How can a helical protein grip a surface where charged lysines and arginines lie beside exposed tryptophan, leucine and isoleucine? That is the problem posed by this site on a TF-B3 domain-containing protein from Apioideae. All structures and binding effects described here are model predictions, and experiments might show something different.

The target, possibly one domain of the full protein: MNAMAQEDIAAALQLCSWKHLDLDPQTAHELEEDRRYHKQRLQQPLPPLNHRDEQTMQYVPPTMNDKFPSVLRGLVGEYCSPSWEKKLTESDLLDTQTRLLLKRSYVKKDLFPLLSTRQADKLKNGGFVVNVYDRRGNIYEMEFKLWGIKAYVLTNHNWILFARHHNLVKDEDWITLWMFKHVDTHQICFAIISEKRPLATVPAAAGEKRKKVGRMVT

The starting minibinder, 89 residues long: MSKEYQEIVNKVDAGVEMVREDLADVEANPKVSEATKQELRDLLKELERDFADIEAHPNDSKAILARKLQKVEDIGDKLDKRFDEIDAQ

Backbone model:
């Protein structure tokens, strides 16, 4: 509740920050000061999600494929997204950006339908905290959000810690990612596993063909 | 200020990268008409031009930068809408 109100205020202040031209300087500064104070003062835990998703006693969803870590199966509540694979890029591993860039179409096609309307709105307006599990069940708390324009990310310093703990290397390491609802807390979580695929020898994944033509656009 | 500017550039750059990836998927889709693909190419070109304008003027006032960011956001919203319509086919 309180974190949702904080996110609503933060989203409004962000929009004002982008549109300074339409505000007098004092008003713009006041809104930025409010954003800073609001961020510092409202550290409240979110309540569990309500009953929207509880109408069925669900088995493990079919989208939880063979790669989903067996040690995490007991954490999955009502749903688990389809998996998504990504070859990590240099920008994913920069200490100065601290984010994993998610493909827009995966987020909108495979993740949004699993989010409540409120969660989808939060994602676009400041984001929200999620737990990210590795293969062994270690937890990295991150933020899931729209970052700037049209870029969805898992972000903060814990993404870089995740990358370092798993020795992730650009253009060599692939991740597989799922989003799921936690069985006990009803919070949105992610599972990320990694595997090494040498740079020049990795074939396209079976079934789903991601066209790699035109790597060079410039 | 220069650090804040760089953060903005990084965020817009990431967004442009995501639009390029979505366009690449559309380019590879034979069900999408050439007219639609050309529309999206033109919008991406406009987006890239507006981003380059931001990059070329690191000393713009916050008011000017905010207006340029609004242009980028507006084009991004158009592209987002067109991609969603294509996905609904």
């Amino acid at each position: 509740m309180n974190a949702m109100a904080q996110e609503d205020i933060a989203a409004a202040l962000q929009l004002c920050s982008w549109k300074h031209l339409d505000l007098d300087p004092q008003t713009a500064h006041e809104l930025e000061e409010d954003r800073r104070y609001h961020k510092q003062r409202l550290q409240q835990p979110l309540p569990p999600l309500n009953h929207r998703d509880e109408q069925t006693m669900q088995y493990v969803p079919p989208t939880m494929n063979d790669k989903f870590p067996s040690v995490l199966r007991g954490l999955v509540g009502e749903y688990c997204s389809p998996s998504w694979e990504k070859k990590l890029t240099e920008s994913d591993l920069l200490d100065t950006q601290t984010r994993l860039l998610l493909k827009r179409s995966y987020v909108k096609k495979d993740l949004f339908p699993l989010l409540s309307t409120r969660q989808a709105d939060k994602l676009k307006n400041g984001g929200f905290v999620v737990n990210v599990y590795d293969r062994r069940g270690n937890i990295y708390e991150m933020e899931f959000k729209l970052w700037g324009i049209k870029a969805y990310v898992l972000t903060n310093h814990n993404w870089i810690l995740f990358a370092r703990h798993h020795n992730l290397v650009k253009d060599e390491d692939w991740i597989t990612l799922w989003m799921f609802k936690h069985v006990d807390t009803h919070q949105i979580c992610f599972a990320i596993i990694s595997e090494k695929r040498p740079l020049a020898t990795v074939p396209a994944a079976a079934g789903e063909k991601r066209k790699k033509v035109g790597r060079m656009v410039t | 200020m220069s650090k804040e500017y760089q953060e903005i550039v990084n965020k817009v750059d990431a967004g442009v990268e995501m639009v390029r990836e979505d366009l690449a998927d559309v380019e590879a889709n034979p069900k999408v008409s050439e007219a639609t693909k050309q529309e999206l190419r033109d919008l991406l070109k406009e987006l890239e031009r507006d981003f380059a304008d931001i990059e070329a003027h690191p000393n713009d006032s916050k008011a000017i930068l905010a207006r340029k960011l609004q242009k980028v956001e507006d084009i991004g919203d158009k592209l987002d809408k067109r991609f969603d319509e294509i996905d609904a086919q």

The binder meets the target with helices 1 and 3. Each candidate alters the incumbent, the best design so far. Residues cited from 89 upward are the target's; lower numbers are the binder's unless marked otherwise.

Asn10 in helix 1 rests against Gln97, and Leu69 in helix 3 against target Trp18. What does N10K/L69Y do?

It is predicted to bind better and becomes the incumbent. In a shifted pose, Lys10 also reaches Trp147, Tyr69 meets target His20, and Asp13 hydrogen-bonds to Gln97. The added contacts may help, but neither substitution can be credited alone.

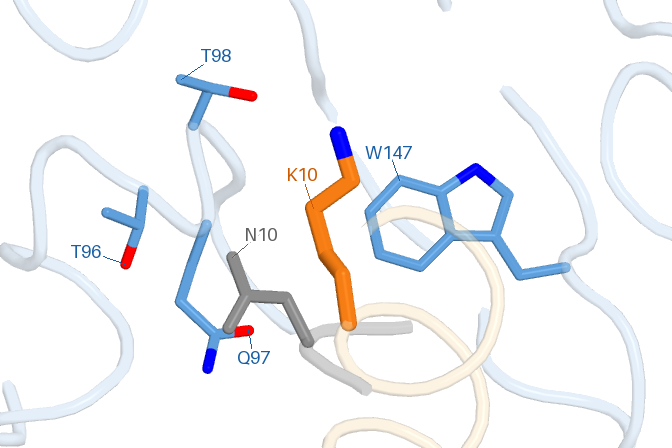
N10K, with the old side chain gray, the new one orange, and target residues including Gln97 and Trp147 blue. Only one of the repeated predictions is pictured each time, with dashes for its possible hydrogen bonds; the text counts only contacts that most of the models share.

Glu4 grazes target Ser17, Ala14 lies against Trp147, and Tyr69 touches target His20. How does E4L/A14Y/Y69L fare?

Predicted affinity is far lower. No reliable pose emerges, so contacts cannot explain the loss, though tyrosine may be too bulky at position 14.

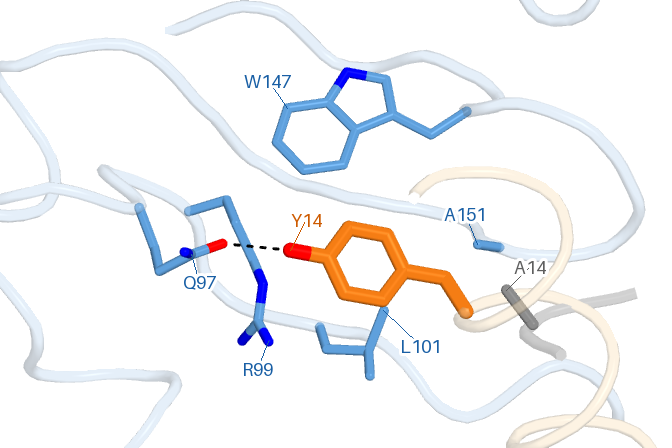
A14Y with target Arg99, Leu101 and Trp147.

What about K11L/M18Q in helix 1, where Lys11 contacts Trp147 and Met18 contacts Arg104 and Lys150?

Predicted affinity is about the same, and the incumbent stays. Leu11 keeps the tryptophan contact, while Gln18 hydrogen-bonds to the Arg104 backbone, perhaps offsetting the lost salt bridge between Asp22 and Arg104.

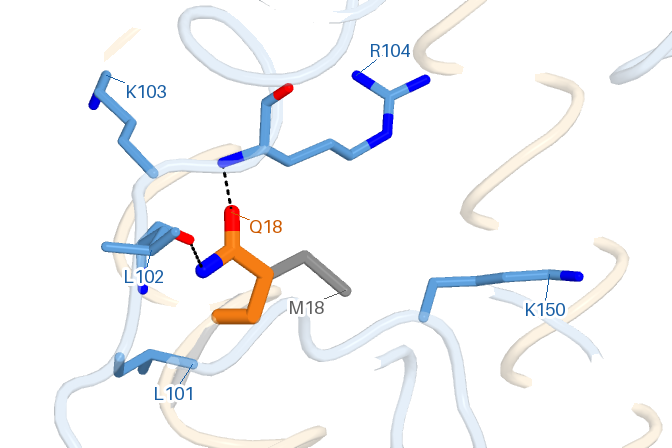
M18Q with target Lys103, Arg104 and Lys150.

In helix 3, Tyr69 touches target His20, and Asp84 forms salt bridges with Arg104 and Lys108. What follows from Y69W/D84L?

The result is a large predicted loss. Trp69 settles against Gly148, Leu84 cannot pair with either charge, and Asp80 loses its backbone hydrogen bond to Arg104. Removing the acid is a plausible cause.

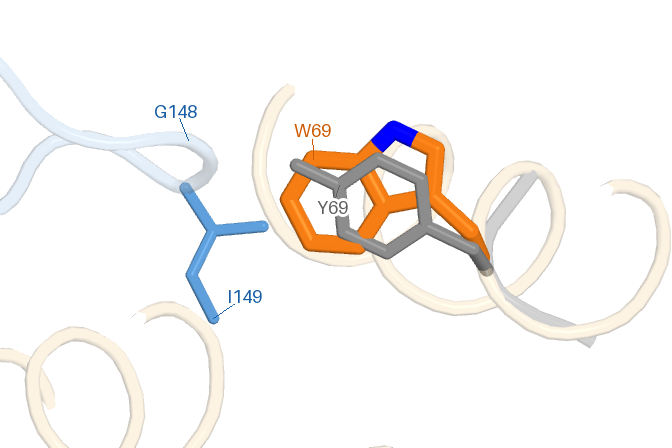
Y69W with target Gly148 and Ile149.

Lys10 touches Gln97 and Trp147, and Ala14 shares that tryptophan. How does K10M/A14F compare?

It is predicted to bind far worse. Met10 keeps both partners and Phe14 reaches Gln97, Arg99 and Trp147, but the pose moves and Asp13 loses its hydrogen bond. The ring may be wedging helix 1 out of position.

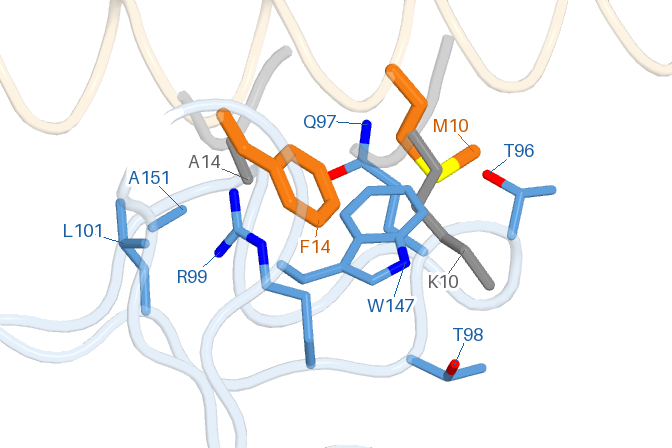
K10M/A14F with target Gln97, Arg99 and Trp147.

Asp13 hydrogen-bonds to Gln97, and Asp77 pairs with Lys150. Glu17 pairs with Arg99, hydrogen-bonds to Thr89 and Ser91, and touches Leu101. What happens with D13S/E17L/D77Y?

The combination is expected to reduce affinity. Ser13 hardly reaches Gln97, Leu17 retains only Leu101, and Tyr77 finds no stable partner. Giving up these polar interactions probably explains the loss.

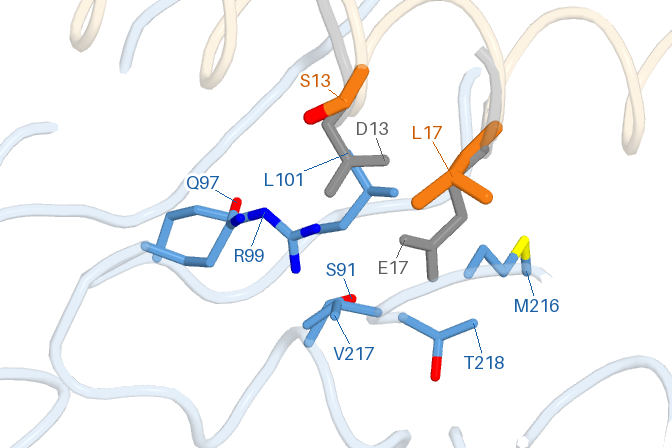
D13S/E17L with target Ser91, Gln97, Arg99 and Leu101.

Lys10 lies against Gln97 and Trp147, Asp13 bonds to Gln97, and Val72 in helix 3 touches Ile149. Where does K10N/D13Q/V72A lead?

It brings a predicted gain, and all three substitutions carry forward. The restored Asn10 now hydrogen-bonds to the Thr96 backbone, Gln13 and Ala72 keep their predecessors' partners, and Tyr69 moves onto Ile149. The shifted pose may let asparagine make a bond it initially lacks.

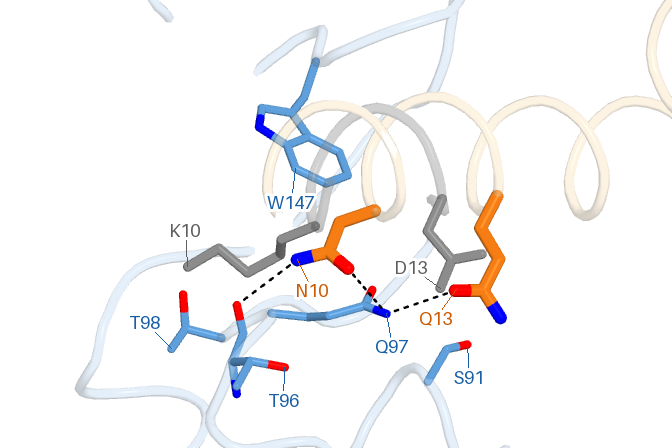
K10N/D13Q with target Thr96, Gln97 and Trp147.

With Asn10 bonded to Thr96 and Phe83 of helix 3 lying against Arg104, what does N10T/F83K do?

It is predicted to be severely damaging. Thr10 touches Gln97 and Trp147 without the backbone bond, and Lys83 only brushes Ser105. Both the missing bond and a new positive charge near Arg104 could contribute.

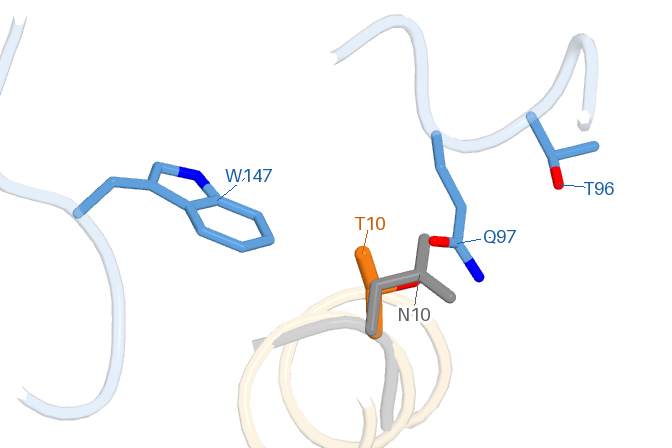
N10T with target Thr96, Gln97 and Trp147.

Lys11 rests on Trp147 and Gly148, and Ala14 on Trp147. What is the effect of K11E/A14R?

Predicted affinity is much lower. Glu11 makes only glancing contacts, while Arg14 presses against Arg99, Trp147 and Ala151. Crowding, repulsion between the arginines and lost packing at position 11 are all plausible causes.

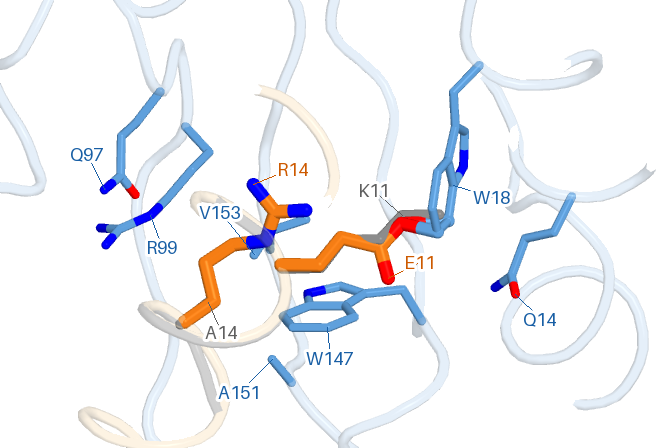
K11E/A14R with target Trp18, Arg99 and Trp147.

In helix 3, Gly76 scarcely reaches Ile149 and Lys150, while Asp77 pairs with Lys150. Does G76A/D77N change the prediction?

The pair is predicted to be tolerated, without displacing the incumbent. Ala76 meets Ile149, Asn77 hydrogen-bonds to Lys150, and Asp80 takes over the salt bridge, which may compensate for the missing charge.

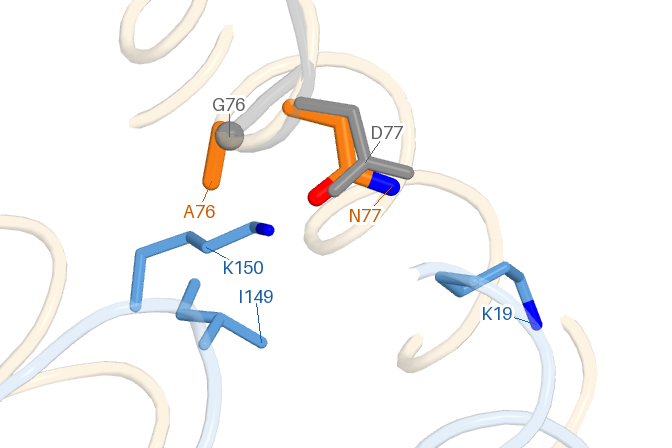
G76A/D77N with target Ile149 and Lys150.

What of Y69F/D84V, given that Tyr69 contacts Ile149 and Asp84 pairs with Arg104 and Lys108?

This candidate is predicted to bind far worse. Phe69 still touches Ile149, but both salt bridges disappear, along with Asp80's backbone hydrogen bond. As with Y69W/D84L, suspicion falls on losing Asp84, although both candidates also replace Tyr69.

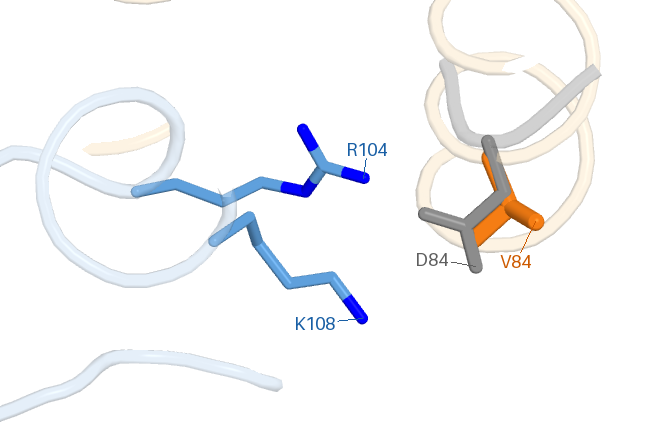
D84V with target Arg104 and Lys108.

Gln13 bonds to Gln97, and Tyr69 leans on Ile149. What if Q13D/Y69L restores the starting residues?

A predicted loss follows. Asp13 only skims Gln97 and Leu69 has no lasting contact, suggesting that the shorter side chains lack reach in this pose.

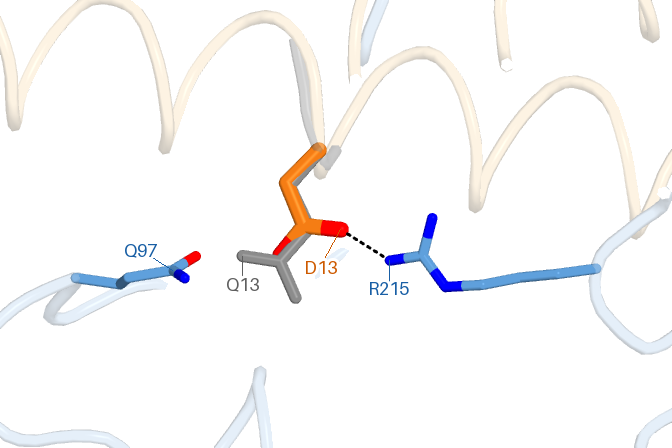
Q13D with target Gln97 and Arg215.

Asn10 bonds to Thr96 and touches Gln97; farther along helix 1, Asp25 pairs with Lys103. How does N10V/D25E perform?

Predicted affinity is lower. Glu25 preserves the salt bridge, whereas Val10 contacts Gln97 and Trp147 but lacks the hydrogen bond, which may account for part of the loss.

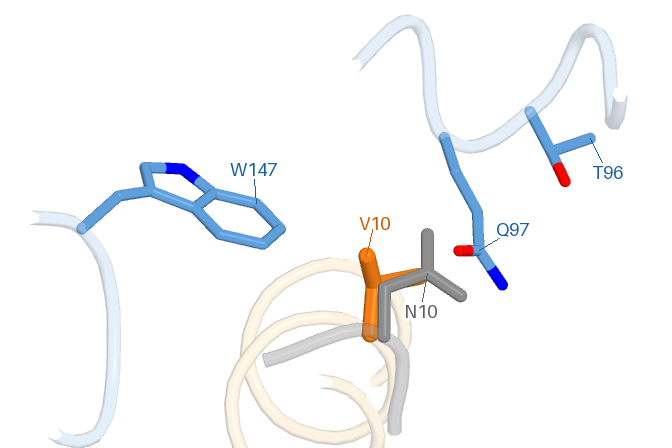
N10V with target Thr96, Gln97 and Trp147.

Lys11 lies along Trp147 and Gly148, and Gly15 just grazes Ile149. What comes of K11L/G15V?

It is expected to reduce affinity sharply, although Leu11 keeps both contacts and Val15 meets Ile149. Since K11L appears tolerated alongside M18Q, crowding by valine is the likelier cause.

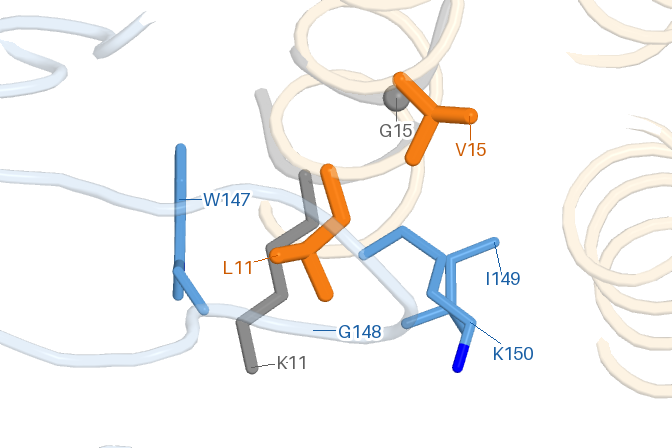
K11L/G15V with target Trp147, Gly148 and Ile149.

Ala72 touches Ile149, and Phe83 touches Arg104. How does the interface respond to A72S/F83M?

Predicted binding is essentially unchanged, so the incumbent remains. Both new residues keep the same partners, suggesting that position 83 does not require an aromatic ring.

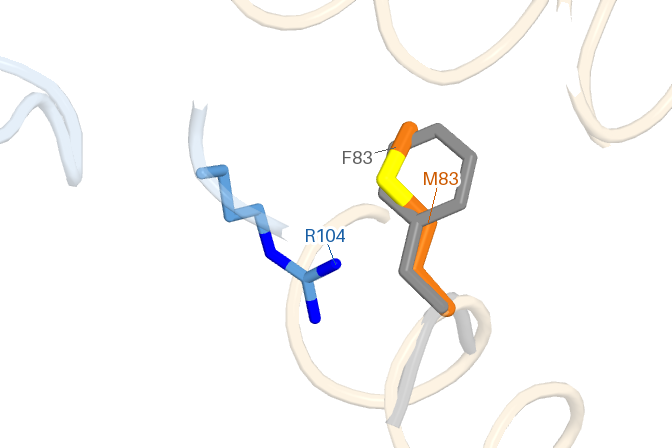
F83M with target Arg104.

Val12 in helix 1 has only a glancing contact with Ile149, and Asp25 pairs with Lys103. What does V12F/D25E yield?

It is predicted to bind worse. Phe12 meets Ile149 and Glu25 keeps its bridge, but Ala72 and Glu73 lose Ile149. The ring may compete with helix 3, though D25E, also present in an earlier loss, could share responsibility.

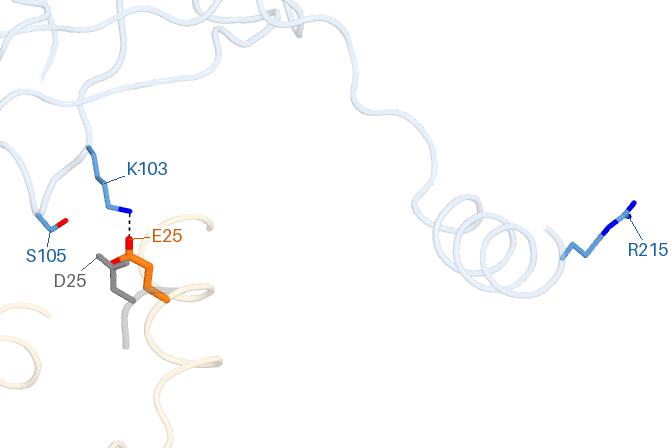
D25E with target Lys103 and Ser105.

In helix 1, Glu21 brushes target Lys86 and Lys103, while Asp22 pairs with Arg104 and bonds to the Ser105 backbone. What does E21N/D22E do?

It is expected to enhance affinity and becomes the incumbent. Asn21 makes a backbone hydrogen bond to Lys103, while Glu22 pairs with Lys103 and bonds to the backbones of Arg104 and Ser105. Gln13 also gains a bond to Arg99. This wider network, perhaps enabled by glutamate's reach, seems to outweigh Asp80's lost bridge to Lys108.

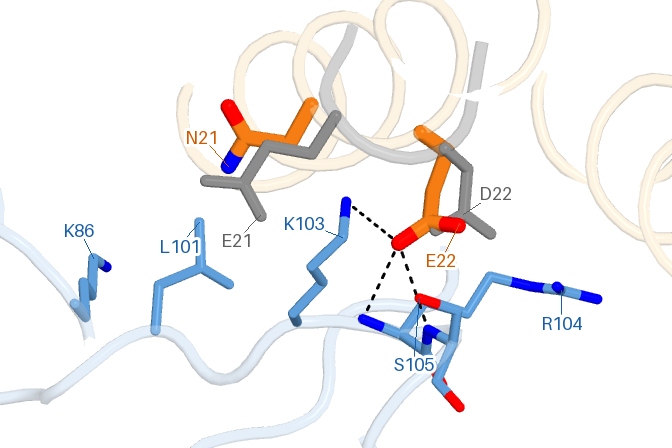
E21N/D22E with target Lys103, Arg104 and Ser105.

That candidate is the best overall. It carries D13Q/E21N/D22E/L69Y/V72A and is predicted to bind far better than the start, with a confidently modelled interface.

Its sequence: MSKEYQEIVNKVQAGVEMVRNELADVEANPKVSEATKQELRDLLKELERDFADIEAHPNDSKAILARKYQKAEDIGDKLDKRFDEIDAQ

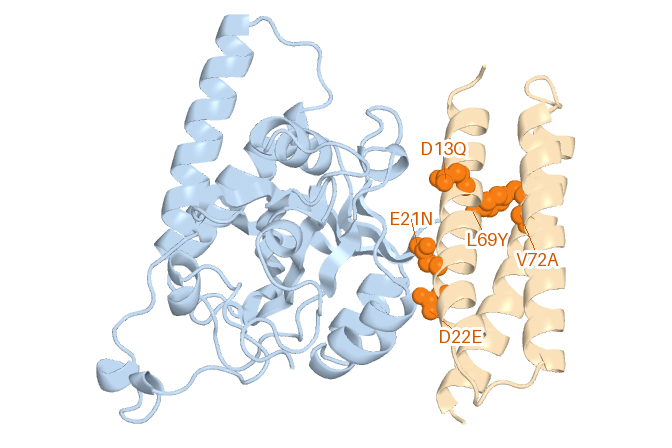
The final complex, with the target pale blue, the binder pale orange, and side chains that differ from the start as orange spheres.

What, then, does this target want? The predictions favor binder acids facing its basic residues: Glu17 at Arg99, Glu22 and Asp25 at Lys103, Asp80 and Asp87 at Arg104, and Asp84 at both Arg104 and Lys108. They also favor Asn10 reaching the Thr96 backbone, polar Gln13 and Asn21, and Tyr69 against Ile149. Lysine or leucine at binder position 11 can cover Trp147, phenylalanine or methionine at 83 can lie against Arg104, and aspartate or asparagine at 77 can engage Lys150.

The predictions disfavor bulk at binder positions 12, 14 and 15, hydrophobic replacements for Glu17 or Asp84, and positive charges beside the target's arginines. Because every candidate combines substitutions, these preferences at individual positions remain inferences.